# Fitting a minibinder to a PadR regulator

The target is a bacterial protein containing a PadR transcription regulator N-terminal domain: MWWDDSALLGEFEQLVLLALLRLGSGAYGAAIRREIEARAGRRLSTSMAYVTLQRLEAKGLVCSYVGDPTRSRGGRRRKHYLMHDAGRRALVRACRTFTAMAEGLEPELTGAHDA

The starting design is a 94-residue minibinder: MSEEEEAELEERNKANQKWVEEGLKAYEKYVKLTGEEATEKDEHVFIQIFFKMFQNHKRYSKEELLERAKRILEKNGFENVDEKAELLYKIAME

Here is the predicted structure of the unmutated complex.
């Protein structure tokens, strides 16, 4: 049964799915990378975003399509990603798990060391 | 992951790609039927709606699919969402 453990998400997979939700249904790899960099405060390669999206697609958690170039500025063919309901469920489960494990630890997790 | 699990996932991924392809065709049909200008924004929104309809049509009723489509349309600033959702459903289910 593929749903037993196949929906477990690595940390970067979770970040990519979160970025996808923030950007909406038409997100492409470079935009996803930039969203993660802006939110996480670190540089990431475009290839890391594409590899992660490819893995998520292979797991059936996202799908992709190539946009019609006559409808995009500059005529570029860009690969856009759609979140599958299975991907959304896996992400919600991961976020709930992390939140439950982190509950009550905010002083240690959010506090800057005064010393 | 077992060979059976890989085969099942592969079959699901093939179905997902077919639904995406059908969504692209459905948007083209929408543009032809309405005469509206095709835009990249509308393409993204409508493919999302078609993809969710194809993905969920066996699990959700027509009314539930329409309600979900209307919410997506409203979120993206469309008007006449009741009529648009009905047309999109007709296109998707024919």
């Amino acid at each position: 049964m593929w749903w037993d453990d196949s929906a477990l998400l690595g940390e970067f997979e979770q970040l990519v799915l979160l970025a996808l939700l923030r950007l909406g249904s038409g997100a492409y790899g470079a935009a996803i990378r930039r969203e993660i960099e802006a939110r996480a405060g670190r540089r990431l390669s475009t290839s890391m975003a594409y590899v992660t999206l490819q893995r998520l697609e292979a797991k059936g958690l996202v799908c992709s399509y190539v946009g019609d170039p006559t409808r995009s500025r500059g005529g570029r063919r860009r690969k856009h990603y759609l979140m599958h309901d299975a991907g959304r469920r896996a992400l919600v489960r991961a976020c709930r798990t992390f939140t439950a494990m982190a509950e009550g630890l905010e002083p240690e997790l959010t506090g800057a060391h005064d010393a | 992951m077992s060979e059976e699990e890989e085969a099942e996932l592969e079959e699901r991924n093939k179905a997902n790609q077919k639904w995406v392809e059908e969504g692209l065709k459905a948007y083209e049909k929408y543009v032809k039927l309405t005469g509206e200008e095709a835009t990249e924004k509308d393409e993204h929104v409508f493919i999302q709606i078609f993809f969710k309809m194809f993905q969920n049509h066996k699990r959700y009723s027509k009314e539930e699919l329409l309600e979900r489509a209307k919410r997506i349309l409203e979120k993206n600033g469309f008007e006449n969402v009741d009529e648009k959702a009905e047309l999109l459903y007709k296109i998707a289910m024919e």

Two binder helices lie across the site. In the middle, binder His44, Ile47 and Phe51 cover a strand surface formed by target Cys63, Tyr65, His80 and Leu82. Around it lie target Ala58 to Gly60, a target loop carrying Arg71, and target His84 and Asp85.

All structures and outcomes here are computed predictions, with nothing measured experimentally. Each variant makes replacements in the reference, the best binder so far. Residues belong to the binder unless labelled as the target's.

## The central strands and their borders

The first variant combines Arg12→Lys, Gln48→Tyr and Phe51→Arg, and ranks far lower than the starting design. Originally Arg12 touches target Gly60, while Gln48 and Phe51 both meet target Leu82. The variant cannot be placed reliably, perhaps because Arg51 brings a charge to a largely nonpolar patch.

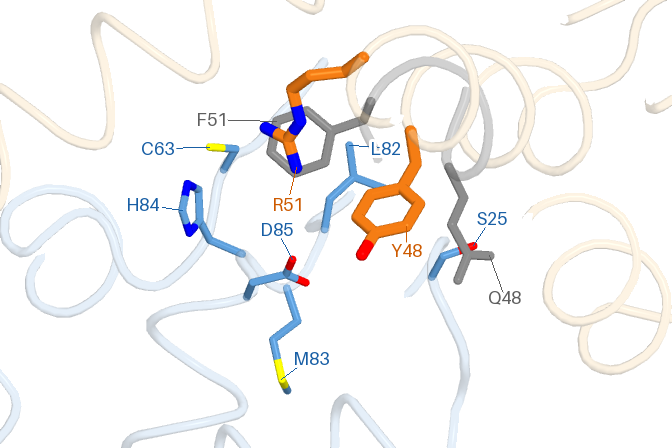
Gln48→Tyr and Phe51→Arg overlaid on the earlier pose near target Cys63 and Leu82, with old side chains gray, new ones orange and target residues blue. These views use one predicted model apiece and draw its polar contacts as dashes; the discussion ignores those that don't recur across predictions.

Glu43→Asp with Lys52→Arg is predicted to be neutral, so the reference stays. Both keep their charge and their salt bridges, to target Arg71 and Asp85 respectively. Arg52 adds a hydrogen bond to the backbone of target Met83, but contacts lost at target His84 may offset it.

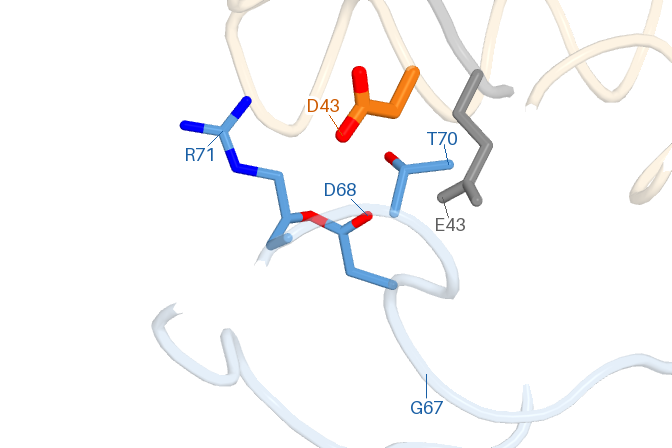
Glu43→Asp beside target Asp68 and Arg71.

Asn13→Trp and Gln55→Phe together have a strongly negative predicted effect. Asn13 hydrogen-bonds to the target backbone at Ala58 and Gly60, and Gln55 to target His84 and Asp85. Bulky rings probably cannot reproduce these amide bonds, though no dependable pose emerges to confirm it.

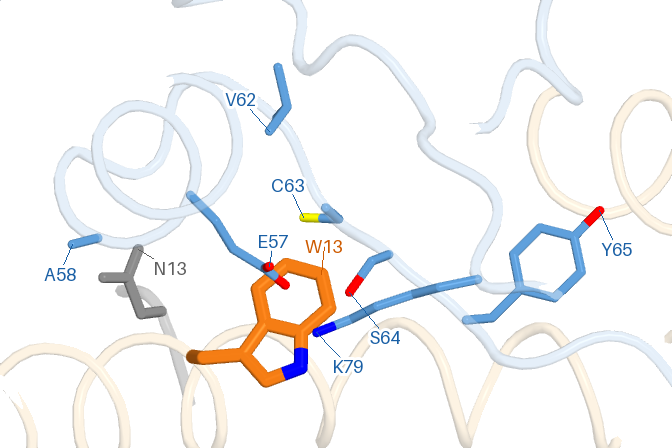
Asn13→Trp overlaid on the earlier pose near target Glu57 and Ala58.

With Glu28→Lys and Phe51→Gln, predicted affinity is much lower. One reverses a charge paired with target Arg71, and the other puts a polar amide where a ring covered target Cys63 and Leu82. Either could be responsible, and the new binding arrangement is uncertain.

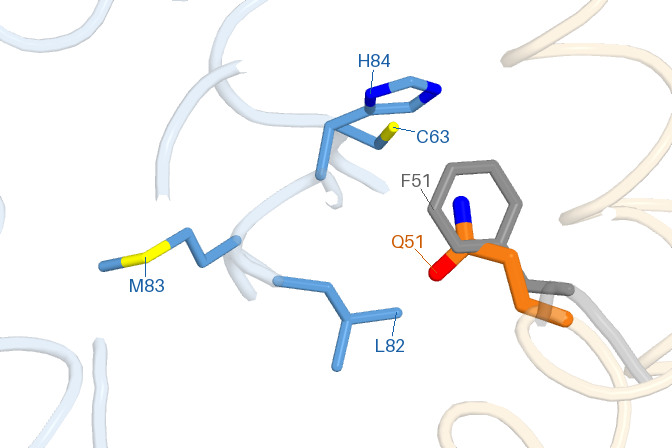
Phe51→Gln with target Cys63, Leu82 and His84.

## The rim and the target's Arg71 loop

Leu9→Pro, Lys41→Ala and Asn56→Thr are jointly predicted to be beneficial. Pro9 stays against target Lys59 but leaves target Ala58, position 41 has no lasting contact either way, and Thr56 gives up a hydrogen bond to target Asp85. Elsewhere, Glu43 gains contacts with target Gly67 and the Asp68 backbone, so the benefit may be indirect. This variant becomes the reference.

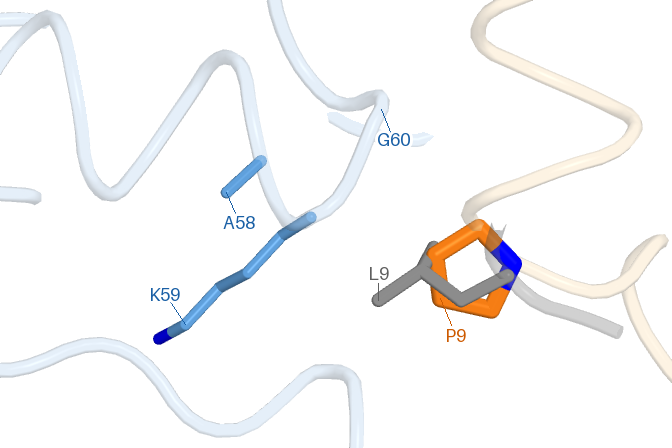
Leu9→Pro beside target Ala58 and Lys59.

The variant carrying Glu28→Asp and Glu43→Asp ranks far lower. Both glutamates form salt bridges with target Arg71, and the shorter pair yields no trustworthy pose. Asp43 was tolerated in the starting design, which suggests trouble with reach at position 28, or with shortening both acids at once.

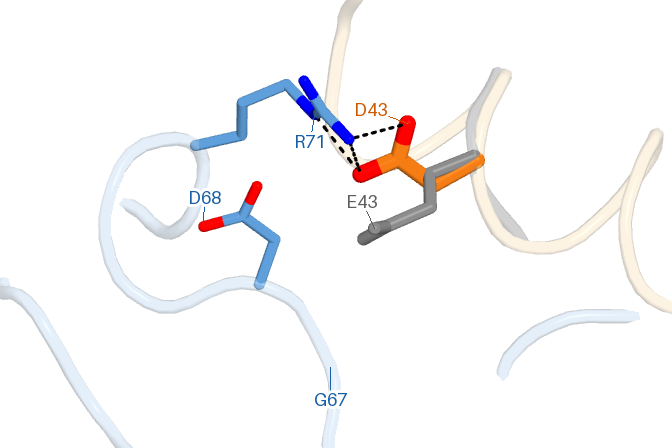
Glu43→Asp with target Gly67, Asp68 and Arg71.

## Both helices over the strands

His44→Asp plus Gln48→His is predicted to be very harmful. His44 rests against target Tyr65 and His80 and hydrogen-bonds to the tyrosine, while Gln48 meets target Ser25 and Leu82. A small acid is plausibly a poor substitute among those rings, although the new contacts cannot be read reliably.

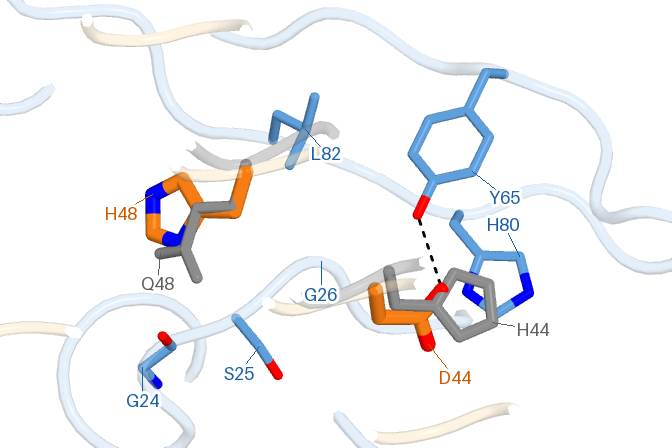
His44→Asp and Gln48→His near target Tyr65, His80 and Leu82.

Predicted affinity is also far lower for Arg12→Leu with Asn16→Asp. Arg12 bonds to the backbone of target Lys59 and lies against target Gly60, His84 and Ala86, and leucine keeps none of this. Asp16 still touches target Cys63 but loses the bond to target Gly60, consistent with losing the amide's hydrogen-bond donor. The binder shifts, and Pro9 and Asn13 lose contacts too.

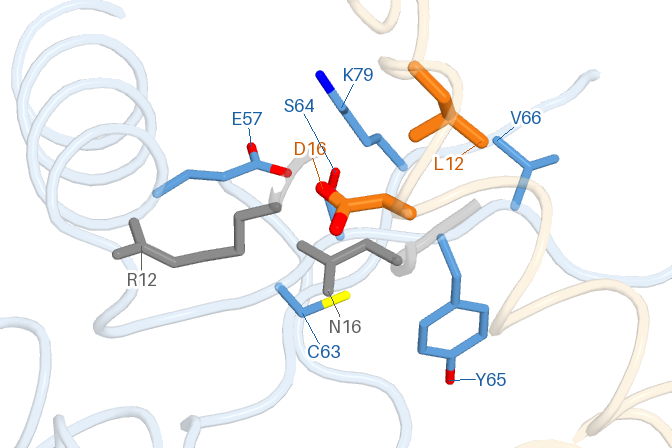
Arg12→Leu and Asn16→Asp near target Cys63 and Tyr65, with the old binder overlaid on the new pose.

Ile47→Ala and Phe51→Met make a pair predicted to be strongly deleterious. Ala47 no longer reaches target Tyr65, whereas Met51 still contacts target Cys63 and Leu82. Asn13 also loses its bonds to the target backbone. Both new residues are nonpolar, so size and shape appear to matter as well.

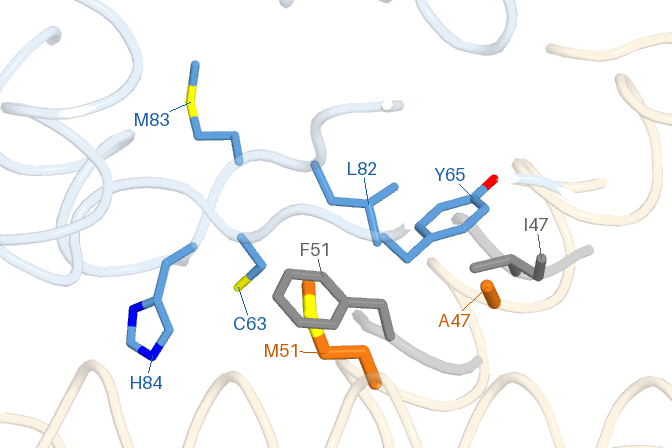
Ile47→Ala and Phe51→Met facing target Cys63, Tyr65 and Leu82.

Combining Arg12→Gln, Glu40→Tyr and Phe51→Val has a large negative predicted effect. It removes the well-connected arginine, replaces an acid beside target Arg71 and Ser72, and shrinks the side chain over target Leu82. With the binder's placement unresolved, the causes cannot be separated.

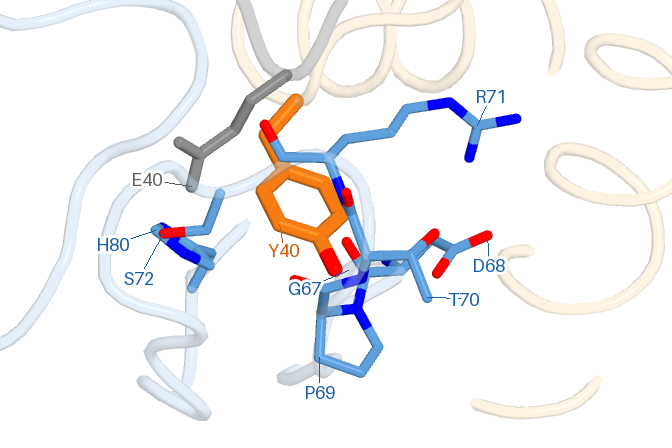
Glu40→Tyr overlaid on the earlier pose near target Arg71 and Ser72.

Asn16→Gly with Tyr27→Gln ranks higher and becomes the reference. Gly16 gives up the bond to target Gly60 and only grazes target Cys63 and His84, while Gln27 drops a marginal contact with target Arg71. Meanwhile Trp19, Leu24 and Phe51 gain contacts with target His84, Tyr65 and Met83, respectively. Removing bulk may let the helices settle more snugly.

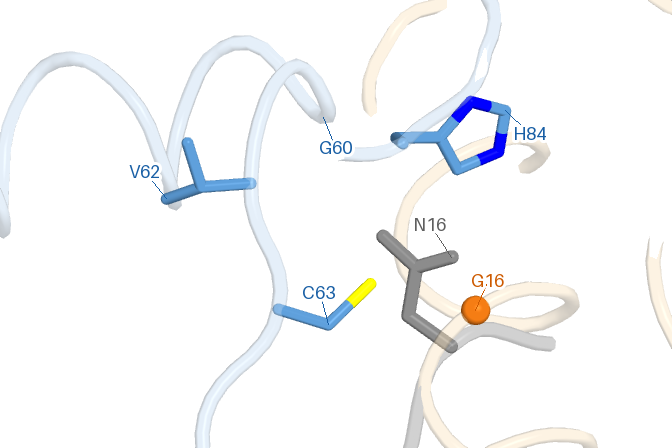
Asn16→Gly near target Gly60, Cys63 and His84.

## Around the target's helices and beyond

Asn13→Arg with Arg59→Gly is predicted to be harmless but no improvement, and is not kept. Arg13 trades a bond to the backbone of target Glu57 for glancing contacts. Gly59 loses a salt bridge to target Asp85 but also removes a like charge near target Arg89, changes that may cancel.

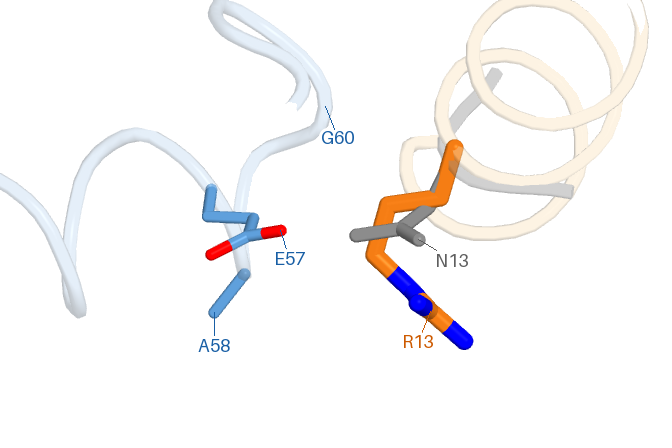
Asn13→Arg near target Glu57, Ala58 and Gly60.

For Pro9→Thr and Phe51→Ala, predicted affinity is much lower. Thr9 preserves the contact with target Lys59. Ala51, however, only brushes target Leu82, where the ring spanned target Cys63, Leu82 and Met83. That lost packing is the likelier cause.

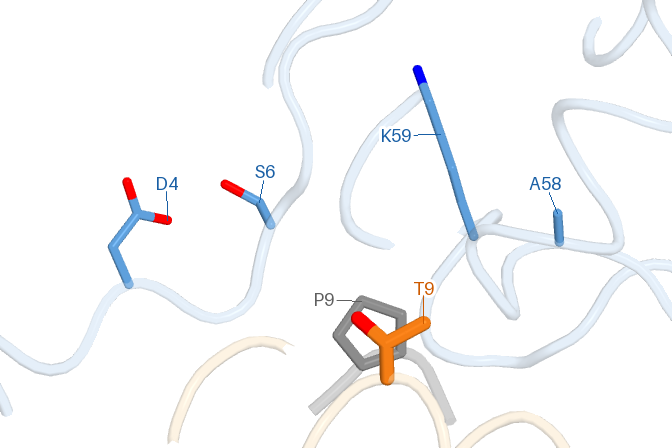
Pro9→Thr beside target Ala58 and Lys59.

Met1→Asn, Lys18→Arg and Ala41→Lys leave the ranking about the same, and the reference stands. Ala41 only skims target Ser25, and none of the new residues engages the target consistently, which fits the neutral result.

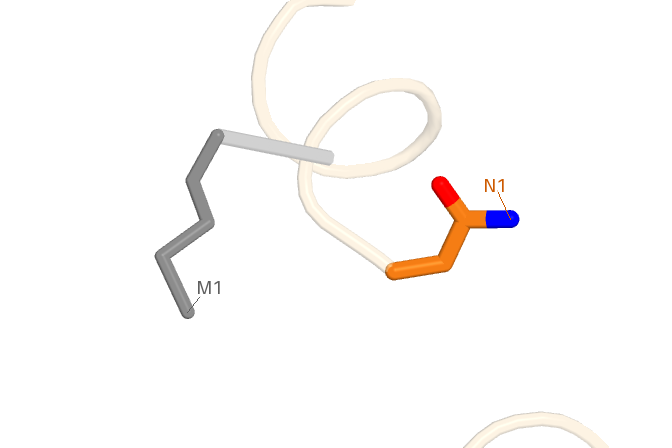
Met1→Asn with the old binder overlaid on the new pose and no target residue close enough to draw.

Arg12→Tyr together with Gln17→Tyr is predicted to be highly deleterious. In a shifted pose, Tyr12 meets target Val66 instead of arginine's partners around target Lys59 and His84. Position 17 merely swaps a faint contact with target Cys63 for one with target Glu57. Pro9, Leu24 and Phe51 also lose contacts, suggesting that Arg12 helps hold the binder in register.

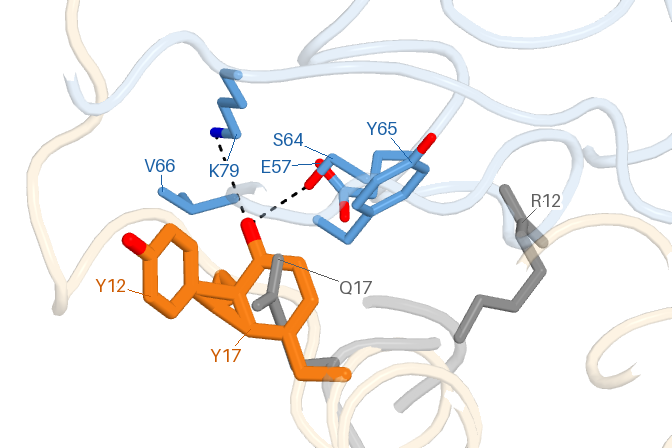
Arg12→Tyr and Gln17→Tyr near target Glu57 and Val66, with the old binder overlaid on the new pose.

Asn13→Arg paired with Thr56→Tyr has a positive predicted effect, and both are carried forward. Arg13 leans on target Ala58 instead of bonding to target Glu57. Tyr56 reaches target Asp85, which threonine did not, adding packing and a hydrogen bond. Since Arg13 also appeared in a neutral variant, tyrosine is the likelier contributor, though neither is tested alone.

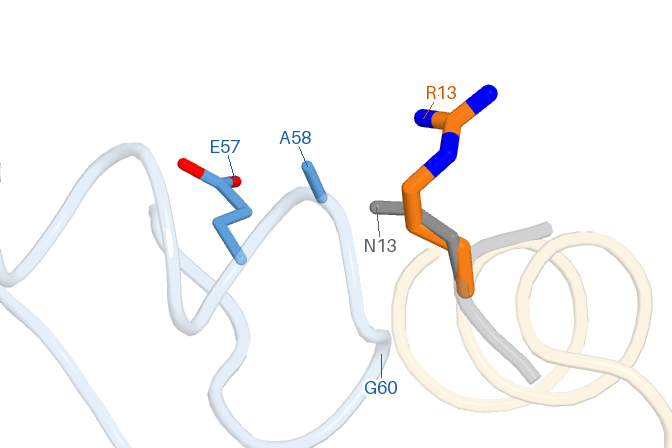
Asn13→Arg beside target Glu57, Ala58 and Gly60.

Ala7→Met, Glu74→Lys and Lys75→Arg are predicted to be neutral and are not adopted. Positions 7 and 74 have no stable target partner before or after. Arg75 keeps lysine's hydrogen bond to the backbone of target Arg22, so either donor seems to serve.

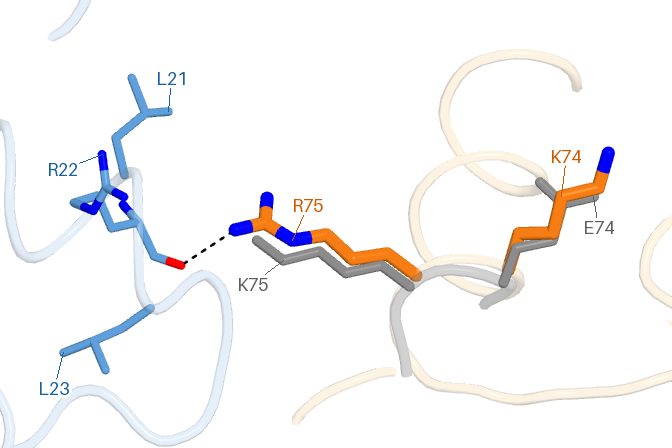
Glu74→Lys and Lys75→Arg with target Leu21, Arg22 and Leu23.

## The whole interface

The best design carries Leu9→Pro, Asn13→Arg, Asn16→Gly, Tyr27→Gln, Lys41→Ala and Asn56→Tyr, and ranks far higher than the start.

Its sequence is: MSEEEEAEPEERRKAGQKWVEEGLKAQEKYVKLTGEEATEADEHVFIQIFFKMFQYHKRYSKEELLERAKRILEKNGFENVDEKAELLYKIAME

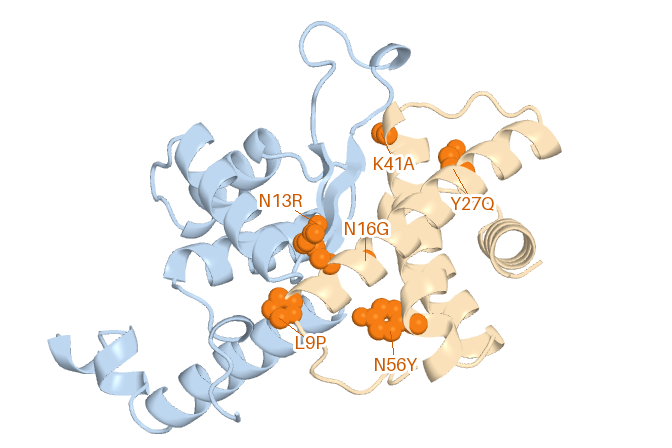
The final complex, with the target pale blue, the binder pale orange and side chains that differ from the start as orange spheres.

The predictions favor a well-filled center: Phe51 over target Cys63, Leu82 and Met83, Ile47 against target Tyr65, and His44 beside target Tyr65 and His80. They also favor arginine at position 12, long enough to link the target's Lys59 backbone with its His84 region. Every variant replacing Phe51 or Arg12 ranks far lower, although each carries other replacements too.

Around that center, the favored designs offer glutamates toward target Arg71, and Gln55 and Tyr56 as hydrogen-bond partners for target Asp85. Glycine at position 16 accompanies added packing nearby. The combinations to avoid, on these predictions, are those that shrink or add charge to the central side chains, shorten both Glu28 and Glu43, or exchange the amides at positions 13 and 55 for bulky rings.